Mutating a minibinder against a polyhydroxyalkanoic acid system protein

A loop arginine stands out beside the leucines and phenylalanines of the binding site on this target, the polyhydroxyalkanoic acid system protein of Candidatus Accumulibacter. Its side chain offers both a charge to pair with and a hydrocarbon stem to lean on. All structures and binding outcomes here are computed predictions, not measurements.

Target sequence: MSDINIRRQHGKTRADARSSAEHMASELKEEFDLDYAWNGDVMRFKRPGLTGELSLDDSEVTLHIHLGFLLFALKPTIEREVHRFFDENFPT

Starting binder, 88 residues: MKRERAERFLARLFQRQMEALEEAVRRNPHLRPYIEDDFVAFAIFFAFIFALFAAASHHHHHGGGGTRRVFRLFLRYVRRFRRRLRRA

Predicted starting complex, target first:
């Protein structure tokens, strides 16, 4: 099981959220060779071990990530802890 | 303070994964190329999680200067750890 899906309010305008996402992706491209492209307000990204997409609308950001690591011993714990973290600190 | 607690949680989660990867390399040196890919994938995943946290915890008046600064500190830490993985 390698899919992580997170949906949360971004609390910005769509344009500001898009600009923030683009800035982060460009830094990750420079540091880690992350390949990404936008199609409208959906960014798809990939590199060895990780693919996914980030989607924006006027209020929410949705992140869908496939993790392909062979040695990711804490993956089930990480999925559970990430969801618990967002549920506890940012209810709905 | 929700932001400080959340930052400590994310740092602890990242540190646990880094320690597990270091141990795996130490026990199985032939796995280093695969572990480096796993580390980079995890670092990217963590960066996206951090960005979502920053977006969800904003307080509107002072912009995102602090968020970008924290993200850069995170990348600096990742570079240091990546160098450690490559050294052996």
């Amino acid at each position: 099981m390698s899919d992580i899906n997170i949906r949360r309010q971004h609390g910005k305008t769509r344009a500001d959220a898009r600009s923030s996402a683009e800035h982060m992706a460009s830094e990750l491209k420079e540091e880690f060779d992350l390949d990404y492209a936008w199609n409208g307000d959906v960014m798809r990204f990939k590199r060895p071990g990780l693919t996914g997409e980030l989607s924006l609308d006027d209020s929410e950001v949705t992140l869908h990530i496939h993790l392909g690591f062979l040695l990711f011993a804490l993956k089930p714990t990480i999925e559970r802890e990430v969801h618990r973290f967002f549920d506890e600190n940012f209810p709905t | 303070m929700k932001r400080e607690r959340a930052e400590r949680f994310l740092a602890r989660l990242f540190q646990r994964q880094m320690e597990a990867l270091e141990e795996a390399v130490r026990r199985n040196p032939h796995l280093r190329p695969y572990i480096e890919d796993d580390f980079v994938a995890f670092a990217i995943f963590f960066a996206f999680i951090f960005a979502l946290f920053a977006a969800a915890s904003h307080h509107h008046h002072h912009g995102g200067g602090g968020t970008r600064r924290v993200f850069r500190l995170f990348l600096r830490y990742v570079r240091r750890f990546r160098r450690r993985l490559r050294r052996a």

That arginine is the target's R47, and it forms a salt bridge with binder D37. From there the binder's helix 2 lays I44, F45, F48 and L52 against hydrophobic side chains of the target's helices and strands. Helix 1 rests on target E81 and F85, while helix 3 follows the target from H23 to F32. Each design is made from the best one so far, the incumbent, and compared with it.

1. F9->L, D37->T, A47->G and L52->N have a negative predicted binding outlook, and the starting design stays. No reliable bound arrangement emerges, so only the old contacts offer clues. Binder L52 sits among target I6, V61, L63 and F86, where a polar asparagine would probably lack hydrogen-bond partners. Threonine cannot keep the salt bridge to target R47, and glycine tends to weaken a helix. Any of the mutations could contribute.

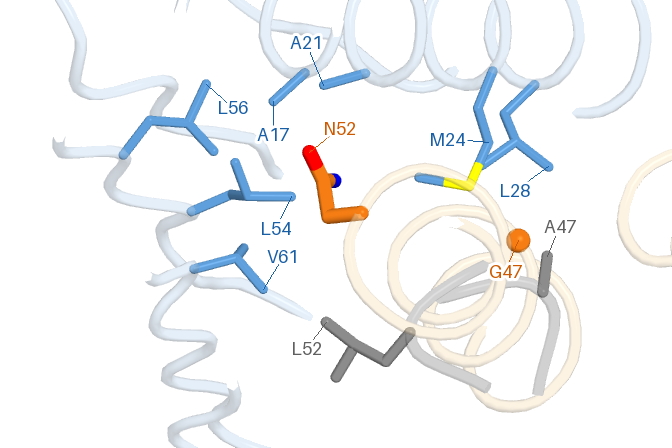
L52->N and A47->G are overlaid on the incumbent's pose near target M24, L28 and V61, with old side chains gray, new ones orange and target residues blue. Only one of the repeated predictions is pictured each time, with dashes for its possible hydrogen bonds; the discussion ignores those that don't recur across predictions.

2. Introduced together, F9->K, I49->F, A56->M and S57->A are a predicted setback for binding and are dropped. The original residues touch target E81, F85, F86 and F90, whereas the variant cannot be placed with confidence. Lysine removes an aromatic partner for target F85, and the larger side chains at binder positions 49 and 56 may crowd the interface.

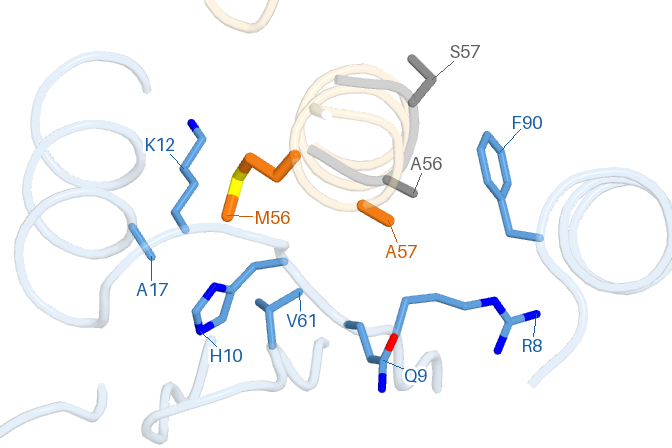
A56->M and S57->A are overlaid on the incumbent's pose near target R8, H10 and F90.

3. The binder bearing I44->T and A51->F outperforms the incumbent in prediction and replaces it. Binder A51 reaches only target M24, but F51 spreads across S20, A21, M24 and L54, apparently filling vacant space. Meanwhile, binder T44 keeps target R47 and L50 and gives up L28, F32 and L34. The new ring is a plausible source of the gain, although this design cannot separate the two mutations.

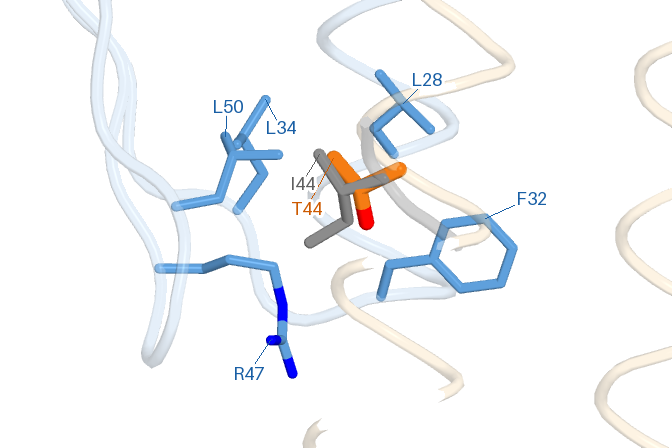
I44->T is shown with target L28, F32, L34, R47 and L50.

4. The way I see it, Y34->F with A55->L is a gain for predicted binding, and both carry forward. Binder position 34 makes no lasting contact with the target before or after. Near the end of helix 2, leucine extends the reach of position 55 from target H10 to K12 and V61 as well. That added packing may explain the gain, though an effect of F34 within the binder remains possible.

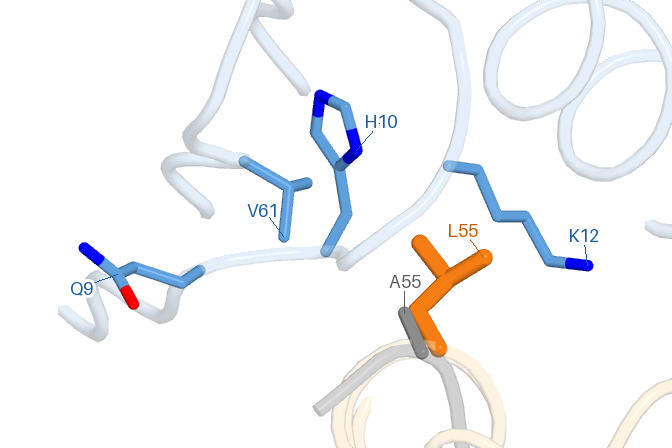
A55->L is shown with target Q9, H10, K12 and V61.

5. When you put D37->E, F48->Y, L52->V and L55->V into the binder, predicted affinity rises, giving a new incumbent. Binder E37 keeps the salt bridge to target R47, and Y48 occupies much the same hydrophobic pocket, trading target I65 for M43. Binder V52 trades target I6 for F86. V55 retains its packing and adds a backbone-to-backbone hydrogen bond with target G11, whose backbone also bonds to binder H58. Together, these conservative changes may seat the helix end more closely.

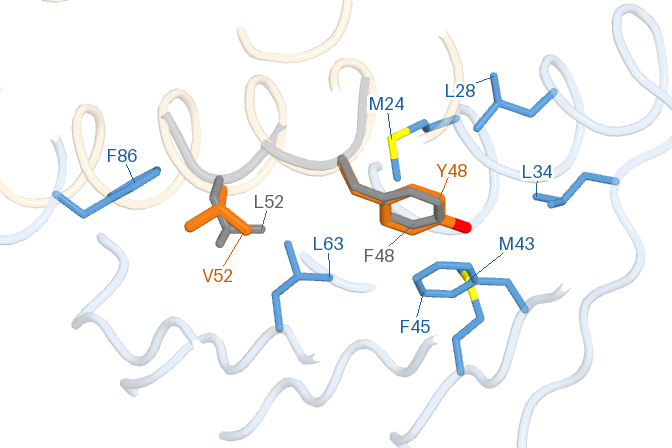
F48->Y and L52->V are shown with target M24, L28, M43, F45, L63 and F86.

6. For L75->R and R79->Y, the computed binding outlook is negative, so neither is kept. The salt bridge to target E31 moves from binder position 79 to 75, which previously lay against target E27, and Y79 finds no steady partner. Some contacts appear elsewhere, but helix 1 loses packing against target I78, E81 and F85. Relocating the charge may shift the binder unfavorably.

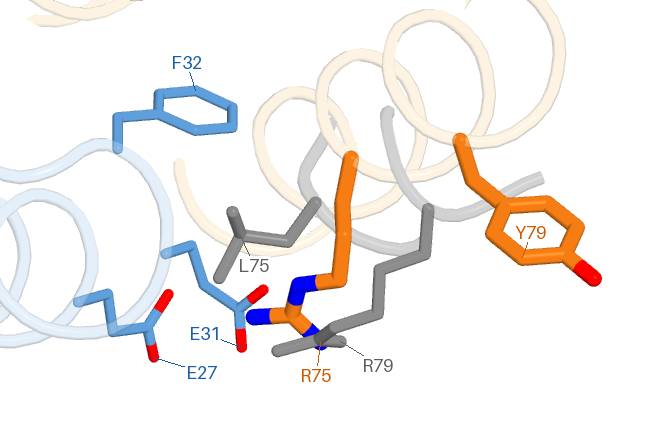
L75->R and R79->Y are shown with target E27, E31 and F32.

7. Introduced alone, V52->K is a large setback for predicted binding and is discarded. Valine nestles against target V61, L63 and F86, and the lysine variant has no dependable pose. The likely cause is the cost of stripping water from a charged group and burying it among nonpolar side chains.

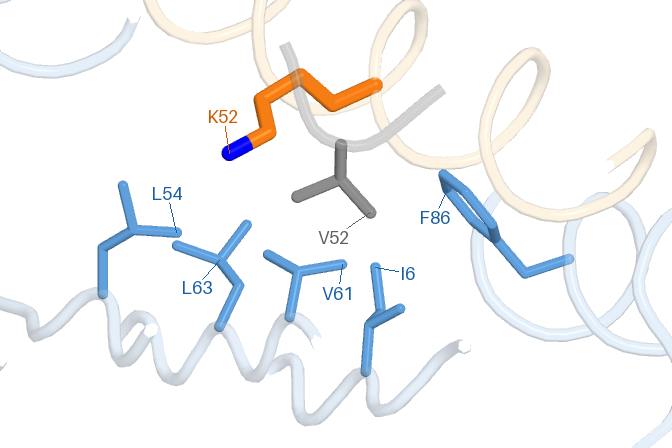
V52->K is overlaid on the incumbent's pose near target I6, V61, L63 and F86.

8. The binder bearing L10->W and V55->Y is predicted to underperform the incumbent, which stays. Binder W10 meets target F85 as leucine does. Y55 gains hydrogen bonds to target S20 and the D16 backbone but leaves V61, and binder H58 loses its bond to target G11. New hydrogen bonds need not repay lost hydrophobic packing, and either bulky ring could be responsible.

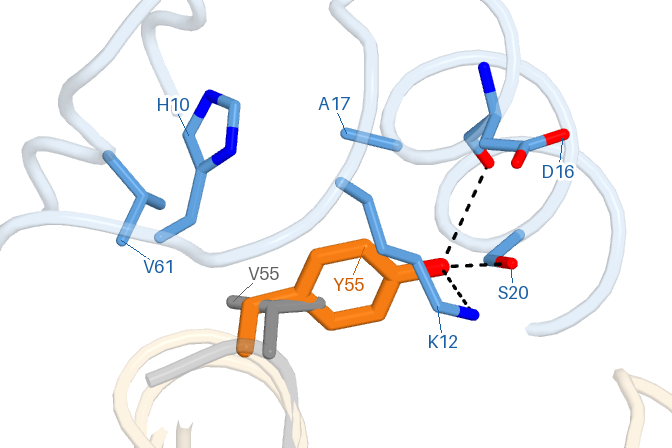
V55->Y is shown with target H10, K12, D16, S20 and V61.

9. As I read the prediction, D38->E with H59->D is a non-event for binding, and the incumbent stands. Binder E38 keeps the hydrogen bonds to the backbone of target L71 and F72 and adds A73. Binder D59 gives up histidine's contacts with target Q9 and H10. A gain at one end of helix 2 may offset a loss just beyond the other.

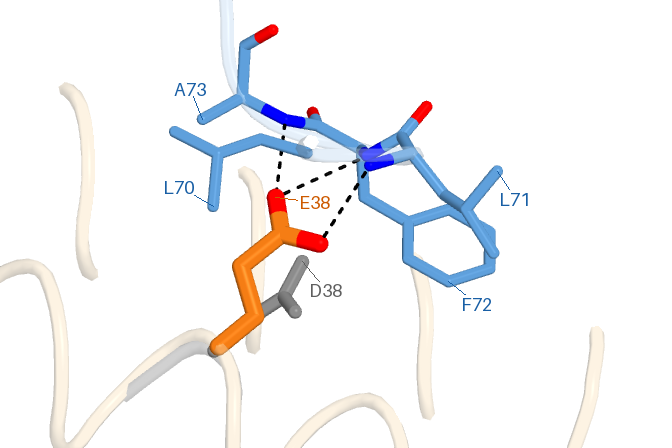
D38->E is shown with target L70, L71, F72 and A73.

10. When you put L13->K and L75->Y into the binder, modelled affinity falls sharply, and both are dropped. Binder K13 turns a packing contact with target E81 into a salt bridge, while Y75 stays against target E27. These local contacts do not explain so large a fall. Losses elsewhere, at target H23, F72 and I78, suggest that the binder's flanking helices are disturbed.

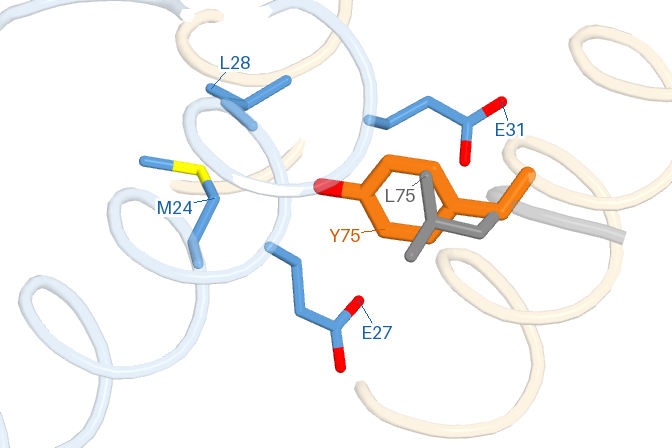
L75->Y is shown with target M24, E27, L28 and E31.

11. A6->T, L13->F, F51->D and F71->L have a strongly negative predicted outlook and go no further. No trustworthy complex results. Aspartate puts a charge where the binder's ring covers target A21, M24 and L54, making it a natural suspect. However, the other mutations alter residues that touch target F85, E81 and L28, so the blame may be shared.

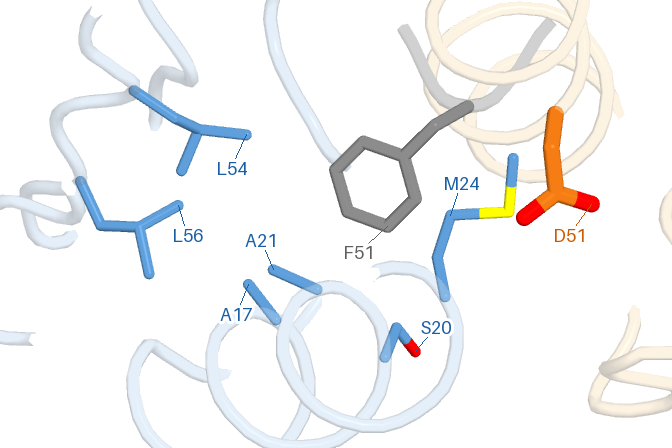
F51->D is shown with target S20, A21, M24 and L54.

12. Introduced by itself, F51->A is a major setback for computed binding, so F51 stays. Alanine retains target M24 but loses S20, A21 and L54, and helix 1 also sheds contacts with target E81 and F85. This reversal isolates one mutation from design 3. It supports the inference that the ring fills an important space, since removing it is costly even when no charge is added.

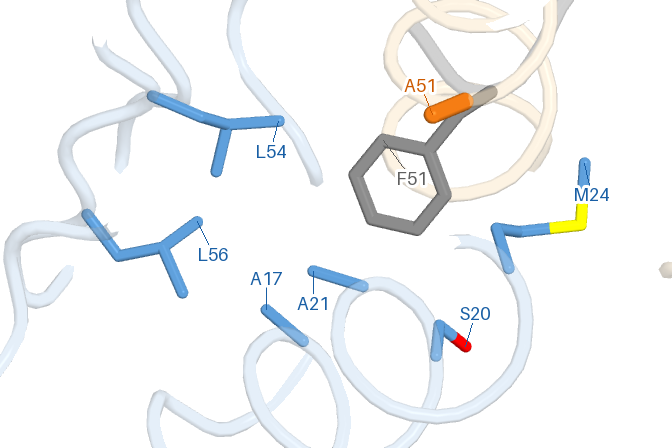
F51->A is shown with target S20, A21, M24 and L54.

13. The binder bearing F39->L, F42->D, F45->L and F53->L falls far below the incumbent in prediction and is set aside. Its placement on the target is uncertain. In the incumbent, F39 only grazes target F32, but F42 meets target I78, F45 lies among target I4, I65, L67, I78 and V82, and F53 joins target F85, F86 and F90. Shrinking these side chains while adding a charge probably undermines the hydrophobic center of the interface.

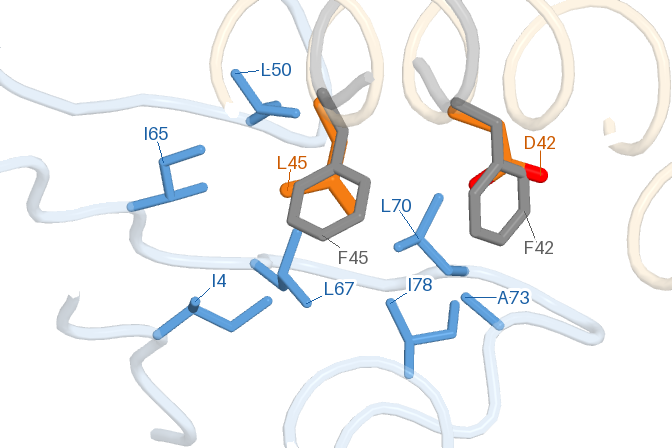
F45->L and F42->D are shown with target I4, I65, L67 and I78.

14. To my eye, A24->L leaves predicted binding about the same, and it is not adopted. Both side chains touch only target F72. The extra bulk finds no new partner, which suggests that alanine already suffices at this edge of the interface.

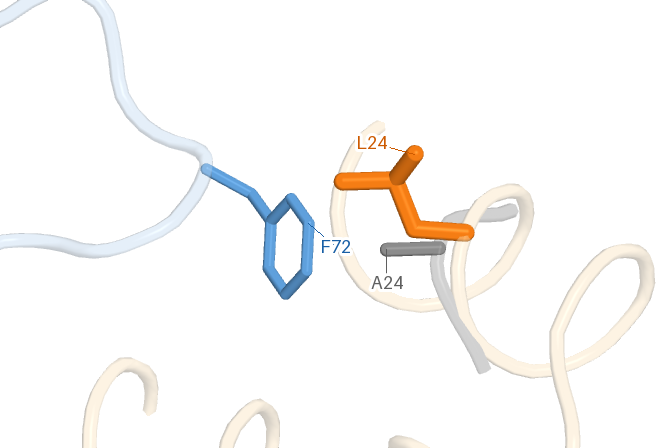
A24->L is shown with target F72.

15. When you put T44->S into the binder, expected affinity falls, so threonine remains. T44 rests against target L50, whereas serine merely brushes it and its neighbors. Binder Y48 also loses touch with target L34 and L54. Threonine's extra methyl group seems to support both its own packing and that of the ring one turn along the helix.

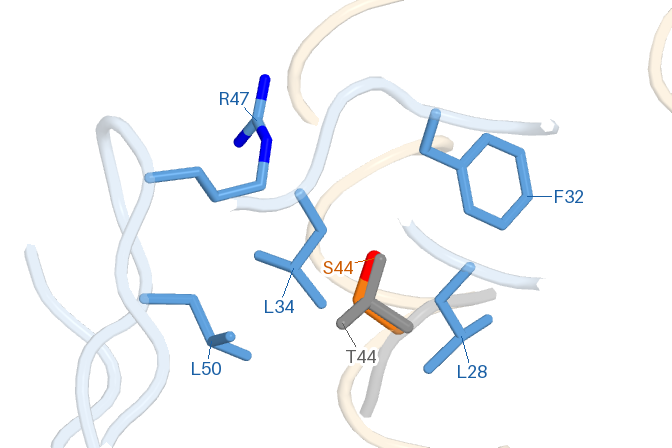
T44->S is shown with target L28, F32, L34, R47 and L50.

16. For A20->E, the predicted binding outlook is positive, and this design becomes the incumbent. Alanine has no persistent target contact, but glutamate reaches target K75 and forms a salt bridge. Nearby, binder L13 gains target V82, R16 gains target I78, and Q17 hydrogen-bonds to the backbone of target A73. The charge pair appears to draw helix 1 closer without sacrificing a hydrophobic contact.

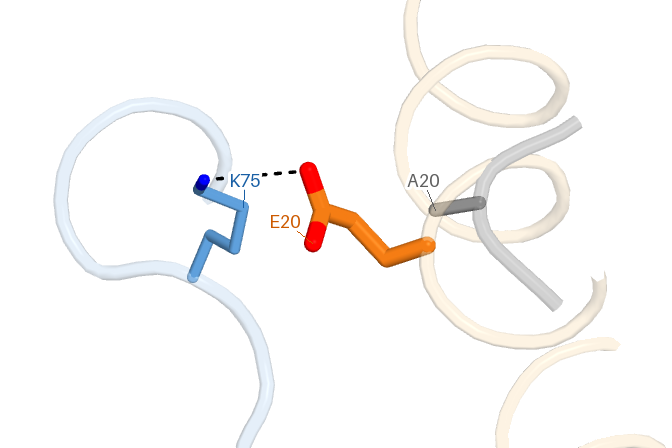
A20->E is shown with target K75.

17. Introduced into this binder, F9->L is a predicted setback and is not kept. Phenylalanine lies against target F85, which leucine scarcely reaches, and the contacts just gained by binder L13, R16 and Q17 disappear. The pairing of aromatic rings probably steadies helix 1. The same mutation may therefore have contributed to the outcome of design 1.

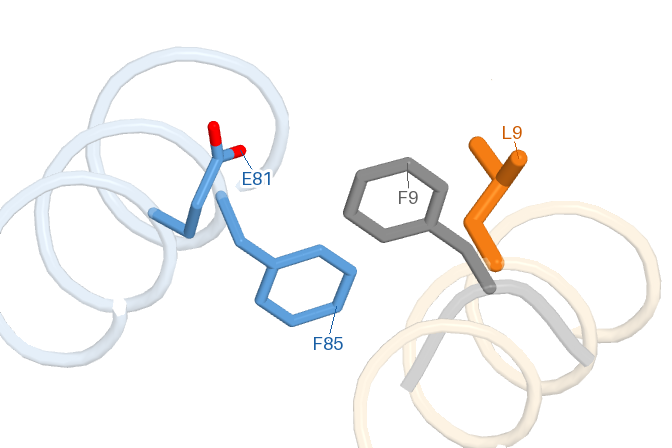
F9->L is shown with target E81 and F85.

The best overall is design 16, which is predicted to bind far better than the start and has a confidently modelled interface. Relative to the start, it carries A20->E, Y34->F, D37->E, I44->T, F48->Y, A51->F, L52->V and A55->V.

Final sequence: MKRERAERFLARLFQRQMEELEEAVRRNPHLRPFIEEDFVAFATFFAYIFFVFAVASHHHHHGGGGTRRVFRLFLRYVRRFRRRLRRA

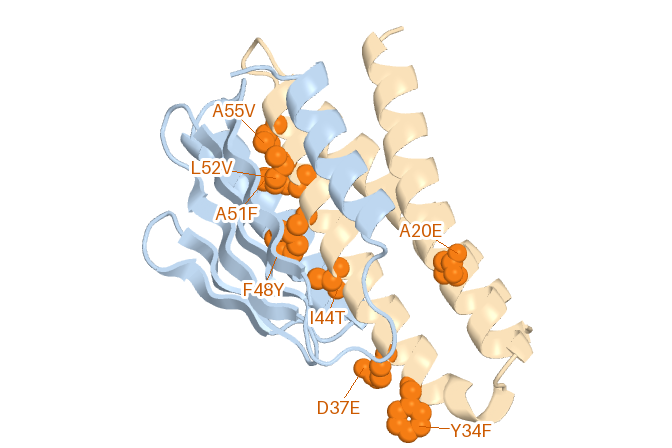
The final complex is shown with the target pale blue, the binder pale orange and side chains that differ from the start as orange spheres.

For this target, the predictions favor a central helix with a broad hydrophobic face. The clearest requirements on the binder are a large ring at position 51 against target M24 and L54, a nonpolar residue at 52 against target V61 and L63, and threonine over serine at 44. Aromatic residues at 42, 45, 48 and 53 and a compact valine at 55 complete that face, although these positions are varied only in combination. On helix 1, phenylalanine is preferred to leucine at position 9, beside target F85.

Around the rim, the predictions favor complementary polar groups, most clearly binder E20 opposite target K75. The best design also pairs binder E37 with target R47, binder R79 with target E31, and binder D38 with the backbone of target L71 and F72. The predictions disfavor placing charge in the hydrophobic face, trimming well-packed rings, and adding polar contacts at the expense of existing packing.